# A nanobody against a HARE-type helix-turn-helix domain

The surface covered by this nanobody combines helical faces, bearing aromatic and aliphatic side chains, with a neighbouring strand and loop that carry charged residues. It belongs to an HTH HARE-type domain-containing protein from Mycoplasmatota. Nothing here comes from a binding experiment: every structure and every effect is a prediction.

Target sequence: MKTMLDLAIEFLSENKDQDYEFDQIFNHVEENLKSSWEANFVSDRNNYEQVRTKKLGELYRLLTVDGSFIRTHEGLWQLNQQKFN

Starting nanobody: QVQLQESGGGLVQAGGSLRLSCAASGSKRLIVIMGWYRQAPGKEREFVAGILFFGSTNYADSVKGRFTISRDNAKNTVYLQMNSLKPEDTAVYYCAVAYDAPGAEVTTKESEYDYWGQGTQVTVSS

This is the structural model for those sequences.
Amino acid sequence: MKTMLDLAIEFLSENKDQDYEFDQIFNHVEENLKSSWEANFVSDRNNYEQVRTKKLGELYRLLTVDGSFIRTHEGLWQLNQQKFN
Amino acid sequence: QVQLQESGGGLVQAGGSLRLSCAASGSKRLIVIMGWYRQAPGKEREFVAGILFFGSTNYADSVKGRFTISRDNAKNTVYLQMNSLKPEDTAVYYCAVAYDAPGAEVTTKESEYDYWGQGTQVTVSS
């Protein structure tokens, strides 16, 4: 099963001609992982929107701390090409 | 451009409570940090509290346990619930927002905040 990191790299790798907003990357991650999140984290006390908010934070943290990503001056995201051959 | 509309300031007796609100409008990008600073007469502006869009918070030591920050992402609005107010809490309170939070942490550096409100006066009488 692909991780959030795998999916974020996949999305940016397939679309190297432009930089993307955080939300665009998250939408790709969500499309691929929503069923897993519903199965593993949604409960009577933790609805999907609460789960989604935590996943937003997890992805944001990954993009800001992982060396695979660069935030542009305009607040968009791209791959750090030095990390990929 | 982003506009910040503050409300809820005023005069209150020591031990009382106030709730500040700040609504951000005009943003086309995710507002990552919403927060509050304050400046008392003759003092430097100081960080009070901040909150990330996914709920993580940071508080100045002087307000921990008395102030609670929260946000409504659908309204782009941040709130500061101020309880057990003291005369030393008297200040102009400024709303501030940032589009970035390296390391997913609430920064306390003023230069890292992108937009600022006009401020609202909070006066706590003894």
């Amino acid at each position: 099963m692909k991780t959030m990191l795998d999916l974020a790299i996949e999305f940016l790798s397939e679309n190297k001609d432009q930089d993307y907003e955080f939300d665009q990357i998250f939408n790709h991650v969500e499309e691929n992982l929503k069923s897993s999140w519903e199965a593993n984290f949604v409960s009577d006390r933790n609805n999907y929107e609460q789960v989604r908010t935590k996943k937003l934070g997890e992805l944001y943290r990954l993009l800001t701390v992982d060396g695979s990503f660069i935030r542009t001056h305009e607040g968009l995201w791209q791959l750090n090409q030095q990390k990929f051959n | 451009q982003v506009q910040l509309q503050e409300s809820g300031g005023g005069l209150v007796q020591a031990g009382g409570s106030l709730r500040l609100s700040c609504a951000a409008s005009g943003s086309k990008r995710l507002i990552v940090i919403m927060g509050w600073y304050r400046q008392a007469p003759g003092k430097e502006r100081e960080f009070v509290a901040g909150i990330l869009f996914f709920g993580s918070t940071n508080y100045a030591d002087s307000v921990k346990g008395r102030f609670t920050i929260s946000r409504d992402n659908a309204k782009n609005t941040v709130y500061l619930q101020m309880n057990s107010l003291k005369p030393e809490d008297t200040a102009v309170y400024y709303c501030a927002v940032a589009y970035d939070a390296p390391g997913a942490e609430v920064t306390t550096k003023e230069s890292e905040y992108d937009y600022w409100g006009q401020g609202t006066q909070v006066t706590v009488s003894s």

Residues are numbered sequentially along each chain, without an antibody numbering scheme. All mutations are in the binder. Each mutant is made from and compared with the reference, the best design so far, which is initially the starting nanobody.

## The helical face and the strand beside it

What does F54S + D100W, spanning CDR2 and CDR3, do to the design? It is predicted to be severely damaging. In the reference, binder Phe54 lies against target Thr53, Gly57 and Tyr60, while binder Asp100 hydrogen-bonds to Tyr60 and forms a salt bridge with target Arg71. The mutant has no reliable pose. Serine gives up a broad nonpolar surface and tryptophan replaces charge with bulk, so either could be responsible.

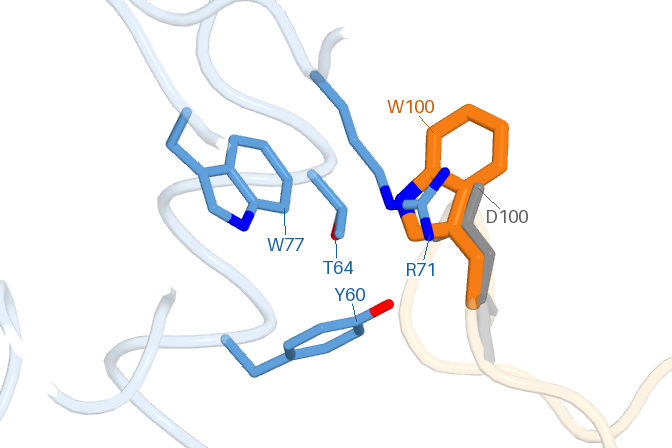
D100W is overlaid on the reference pose near target Tyr60, Thr64, Arg71 and Trp77, with the old side chain gray, the new one orange and target residues blue. These views use one predicted model apiece and draw its polar contacts as dashes; the text follows the consensus of the predictions, so the two can differ.

How does R29F + D100G fare? The pair is predicted to be damaging. Binder Arg29, in CDR1, hydrogen-bonds to the backbone of target Glu74, though it sits near the like charge of target Arg71. Phenylalanine removes that charge but cannot donate a side-chain hydrogen bond, and glycine removes the Asp100 salt bridge. No convincing complex emerges.

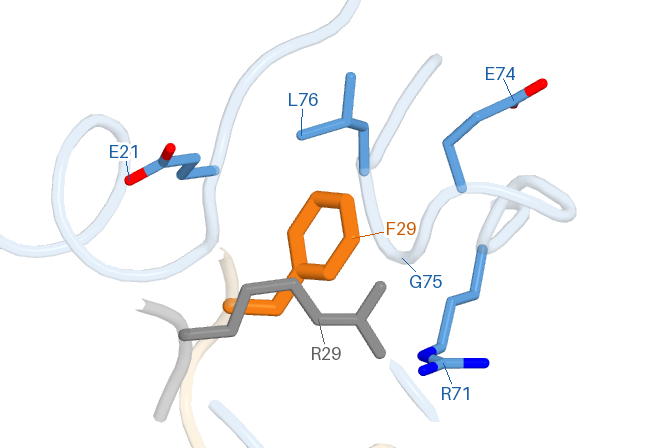
R29F is shown with target Glu21, Arg71, Glu74 and Gly75.

What follows from V32L + F53W, in CDR1 and CDR2? The predicted effect is damaging. Binder Val32 rests on target Tyr60, and binder Phe53 touches target Phe22, Leu56 and Tyr60. Both replacements are larger and may crowd the same tyrosine, although the mutant's placement is too uncertain to show this.

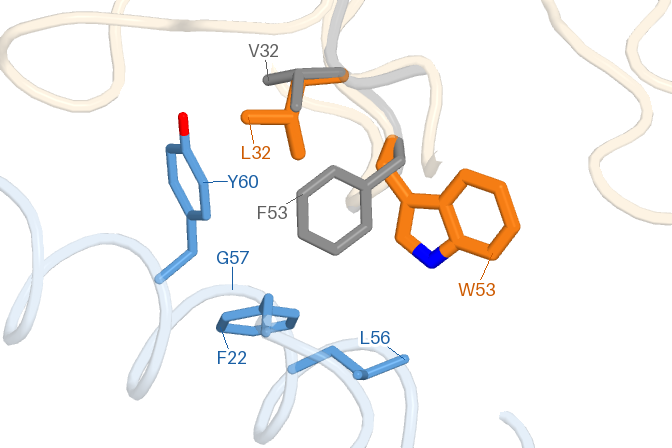
F53W and V32L are overlaid on the reference pose beside target Phe22, Leu56 and Tyr60.

How does F53M + D100E compare with the reference? It is predicted to be damaging. Methionine keeps binder position 53 hydrophobic, and glutamate keeps the negative charge facing target Arg71, yet the complex becomes poorly defined. Both side chains are more flexible than those they replace, which might matter, but the contacts supply no explanation.

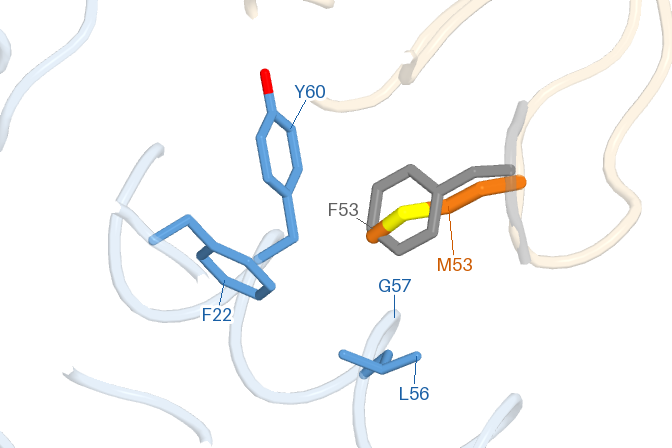
F53M is shown with target Phe22, Leu56, Gly57 and Tyr60.

What happens with F53L + Y99G? This mutant is predicted to be damaging, with no dependable pose. Leucine offers target Phe22, Leu56 and Tyr60 a smaller surface than the original ring. Binder Tyr99 hydrogen-bonds to target Arg71 through its backbone, which glycine could also do, so any cost there may come from a looser CDR3.

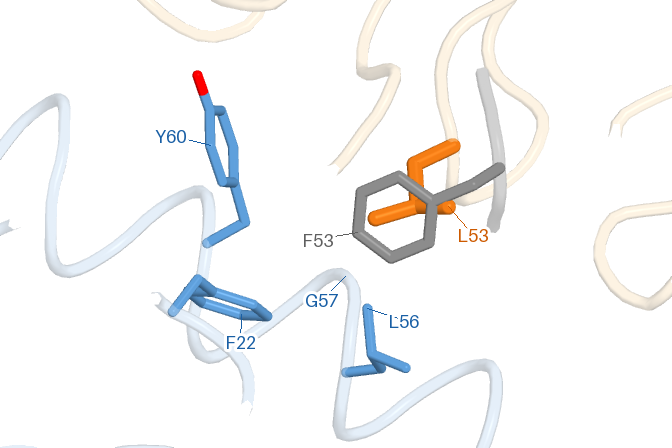
F53L is shown with target Phe22, Leu56, Gly57 and Tyr60.

## CDR3 and its neighbours around target Tyr60 and Arg61

What is the effect of A101V + P102T in CDR3? Predictions make it strongly damaging. The backbone of binder Ala101 hydrogen-bonds to target Tyr60, while binder Pro102 has no lasting contact. Adding a branch and removing proline's constraint could each reshape the loop that presents this bond. The mutant cannot be placed with confidence.

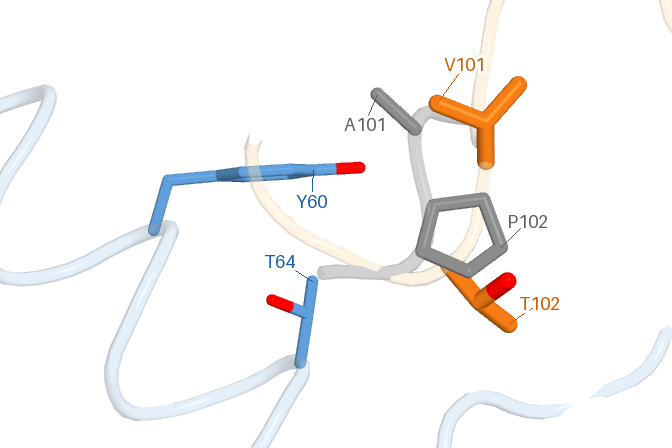
A101V and P102T are overlaid on the reference pose near target Tyr60 and Thr64.

Where does F54V + G103T leave the design? The change is predicted to be damaging, and the docking is unresolved. Valine covers less of the target helix at Thr53, Gly57 and Tyr60 than Phe54 does. Binder Gly103 only brushes target Arg61 and Thr64, but threonine may restrict the turn it occupies.

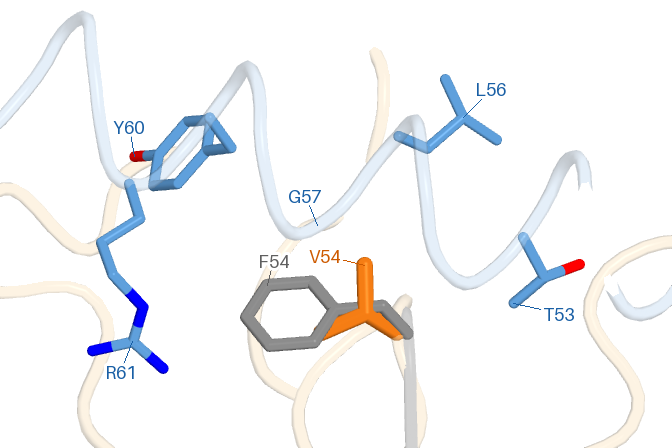
F54V is overlaid on the reference pose against target Thr53, Gly57, Tyr60 and Arg61.

What comes of L30A + A104I, in CDR1 and CDR3? The pair is predicted to be tolerated, about level with the reference, and is not carried forward. Binder position 30 trades packing against target Phe22 for a backbone hydrogen bond to target Asp23. Binder Ile104 keeps alanine's contact with target Arg61 and also reaches Thr64, while binder Arg29 meets target Glu21. Gains and losses may cancel.

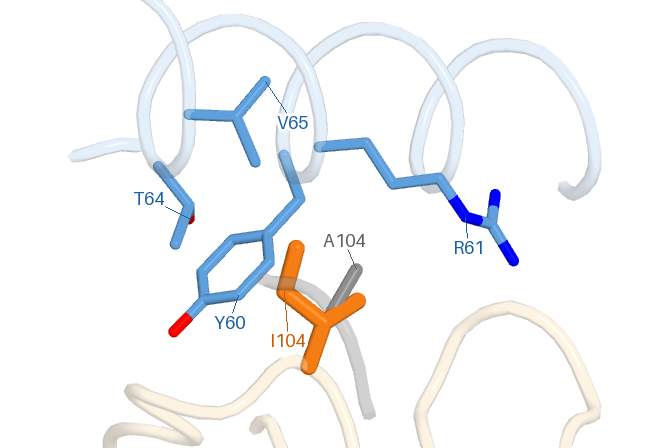
A104I is shown with target Tyr60, Arg61, Thr64 and Val65.

How does V32M + D100G turn out? It is predicted to be highly damaging and yields no credible pose. Both original residues touch target Tyr60. Methionine may fit less well than compact Val32, while glycine removes the hydrogen bond from Asp100, and its salt bridge to target Arg71, and makes CDR3 more flexible.

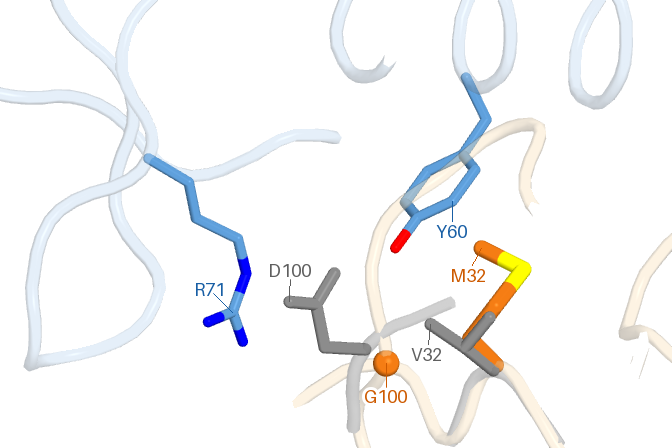
D100G and V32M are overlaid on the reference pose near target Tyr60 and Arg71.

What does F53V + D100F bring? It is predicted to be advantageous and becomes the reference. Binder Val53 merely grazes target Thr53 and Leu56. Binder Phe100 gives up aspartate's polar bonds and lies against target Arg71 and Trp77, both of which offer flat surfaces suited to a ring. Binder Arg29 also gains a salt bridge with target Glu21. Neither mutation can be credited alone, but the original Phe53 packing and Asp100 salt bridge both appear replaceable.

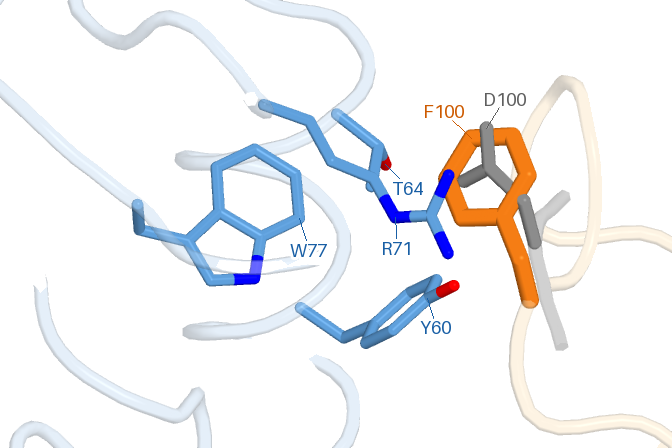
D100F is shown with target Tyr60, Thr64, Arg71 and Trp77.

## The target's loops and the helix at Thr53

How does this reference respond to R29Q + A101I? The result is predicted to be severely damaging, leaving the pose in doubt. Binder Arg29 now pairs with target Glu21 and hydrogen-bonds to the backbone of target Glu74 and Gly75. Glutamine is shorter and cannot form the salt bridge. Isoleucine, meanwhile, adds bulk where the backbone of binder Ala101 meets target Tyr60.

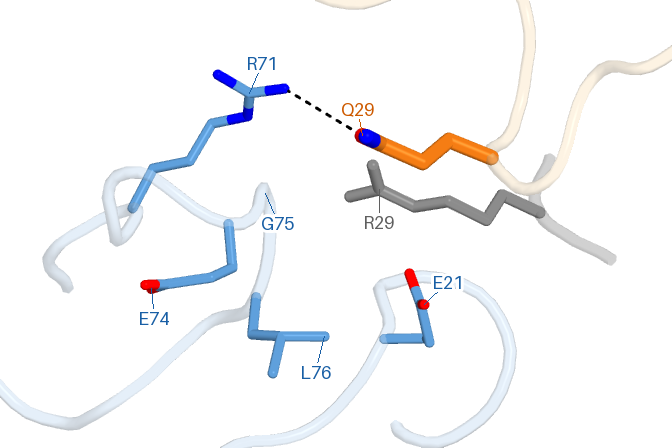
R29Q is shown with target Glu21, Arg71, Glu74 and Gly75.

What about G55A + S56T in CDR2? These mutations are predicted to be tolerated, with no clear change, and the reference stays. Binder position 55 still has no persistent contact, and Thr56 skims target Arg61 as serine does. The added methyl groups apparently find little to touch. Elsewhere, binder Arg29 loses its hydrogen bond to target Glu74 at no evident net cost.

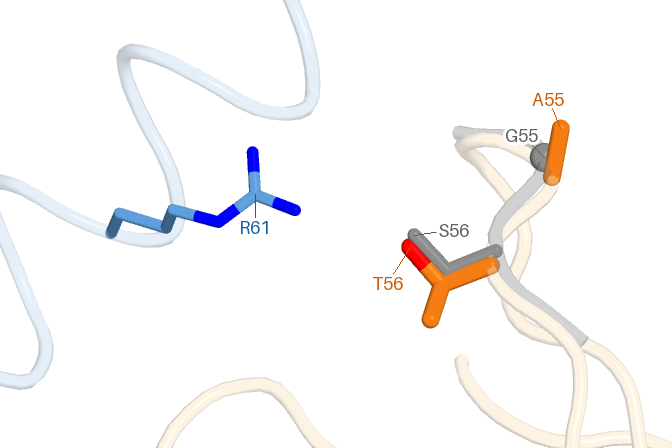
S56T and G55A are shown with target Arg61.

What do the adjacent mutations Y99G + F100I do? Together they are predicted to be very damaging, and no settled complex forms. Isoleucine replaces the ring lying on target Arg71 and Trp77. Binder Tyr99 hardly touches target Tyr60 in this reference, but both mutants carrying Y99G do poorly, which suggests that tyrosine may help shape CDR3.

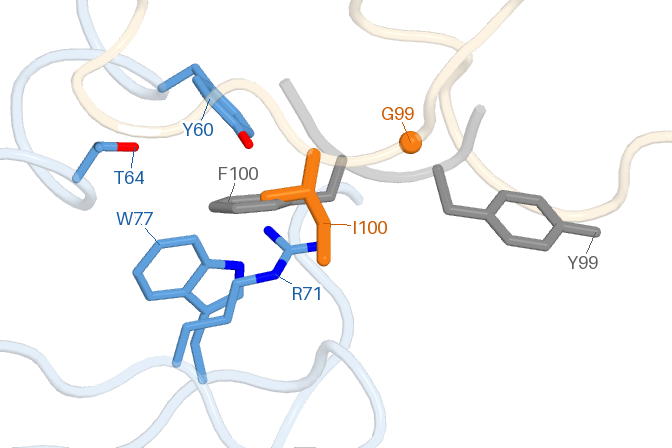
F100I and Y99G are shown with target Tyr60, Thr64, Arg71 and Trp77.

How does V53F + A101G perform? It is predicted to be strongly damaging, with an uncertain pose. The mutant restores the starting ring where binder Val53 lightly touches target Thr53 and Leu56, and that ring may not suit the altered interface. Alternatively, glycine may loosen the backbone that hydrogen-bonds to target Tyr60.

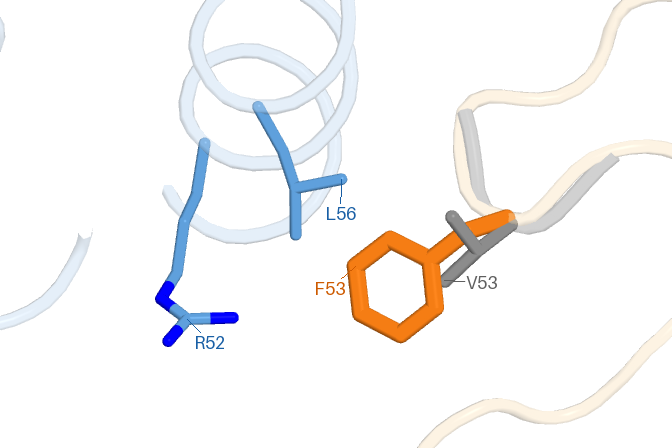
V53F is overlaid on the reference pose near target Arg52 and Leu56.

What results from G55L + F100T, in CDR2 and CDR3? This pair is predicted to be highly advantageous and becomes the reference. Binder Leu55 reaches target Thr53, adding nonpolar contact where glycine has none. Binder Thr100 rests on target Gly75 instead of Arg71 and Trp77. Binder Leu30 gains contact with target Asp23, and binder Arg29 is no longer close to target Arg71. Added packing and reduced repulsion could both contribute, though the two mutations' shares are unknown.

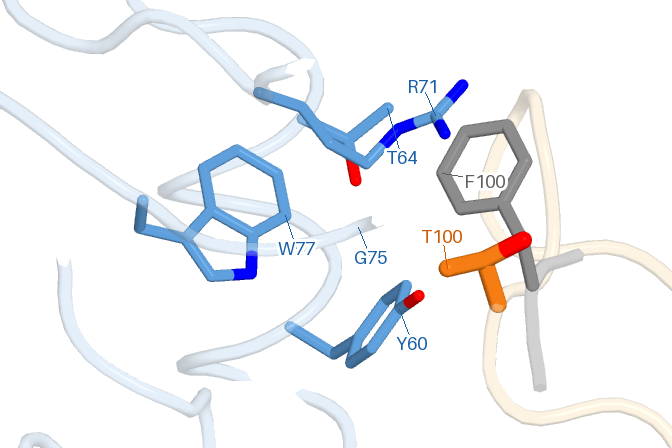
F100T is shown with target Tyr60, Arg71, Gly75 and Trp77.

What is the outcome of R29T + V32P, both in CDR1? A heavily damaging effect is predicted, with no trustworthy pose. Threonine lacks the reach and charge with which binder Arg29 engages target Glu21 and the Glu74 backbone. Proline constrains the binder's backbone and may disturb the contact that Val32 makes with target Tyr60.

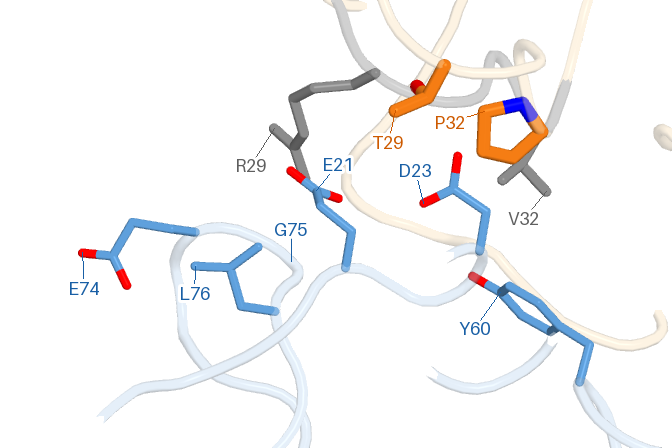
R29T and V32P are overlaid on the reference pose near target Glu21, Tyr60 and Glu74.

How does the design take R29E + S56G? The mutant is predicted to be severely damaging, and its docking is unclear. Glutamate puts a negative charge where binder Arg29 pairs with target Glu21, so repulsion is plausible. Glycine also deletes the hydroxyl of binder Ser56, which in this reference hydrogen-bonds to target Arg61.

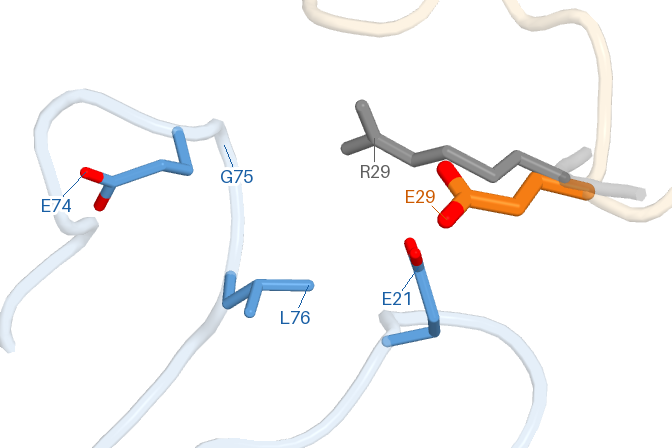
R29E is overlaid on the reference pose beside target Glu21, Glu74, Gly75 and Leu76.

What does A101Y + P102Q do in CDR3? It is predicted to be very damaging, without a well-defined complex. Binder Ala101 now packs against target Tyr60 as well as hydrogen-bonding to it, and a tyrosine may not fit there. Binder Pro102 has only a glancing contact with target Arg71, so losing it may matter more for loop shape.

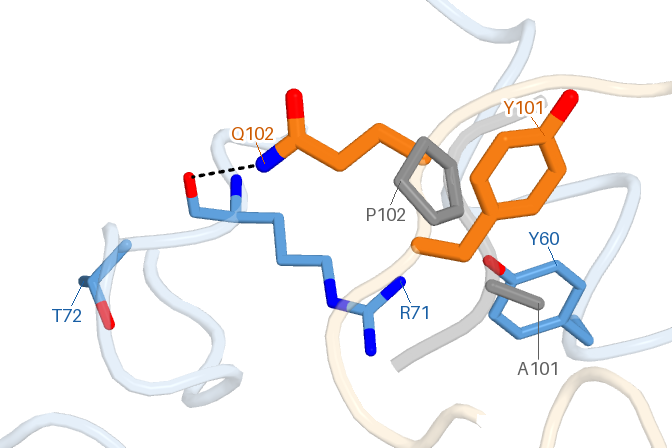
P102Q and A101Y are shown with target Tyr60, Arg71 and Thr72.

## The whole interface

The best design carries F53V + G55L + D100T relative to the start, with position 100 passing through phenylalanine. It is predicted to be far better than the starting nanobody, and its interface is modelled with confidence.

Best design: QVQLQESGGGLVQAGGSLRLSCAASGSKRLIVIMGWYRQAPGKEREFVAGILVFLSTNYADSVKGRFTISRDNAKNTVYLQMNSLKPEDTAVYYCAVAYTAPGAEVTTKESEYDYWGQGTQVTVSS

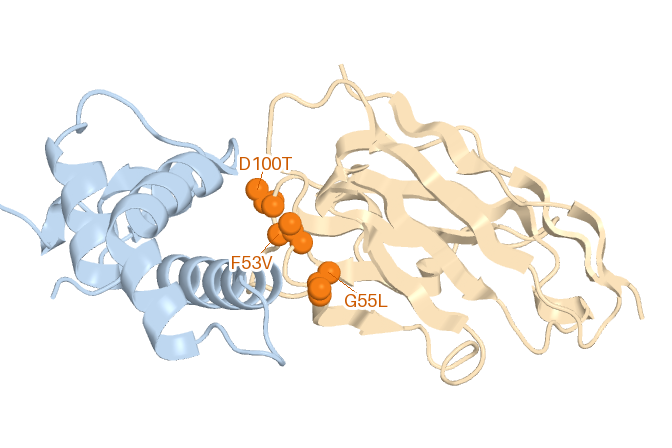
The whole final complex has the target in pale blue, the binder in pale orange and the side chains that differ from the start as orange spheres.

Because mutations always come in pairs, preferences at single positions are inferences. The predictions favor a binder that surrounds target Tyr60 with compact Val32, Ala101 and Ala104, with Ala101 supplying a backbone hydrogen bond. They favor an aromatic Phe54 spread across target Thr53, Leu56, Gly57, Tyr60 and Arg61, hydrophobic Leu55 reaching Thr53, and the Ser56 hydroxyl meeting Arg61.

At the target's loops, they favor a long, positive Arg29 directed at Glu21 and the Glu74 backbone, clear of Arg71. Binder Leu30 covers target Phe22 and Asp23, although alanine is tolerated there alongside A104I. Binder position 100 needs neither a charge nor a ring: a small threonine against target Gly75 serves in the best design, with valine at position 53.

The changes to avoid, on these predictions, are replacing binder Arg29, shrinking Phe54, substituting Val32 or Ala101, removing Pro102, and introducing glycine at CDR3 positions 99 to 101.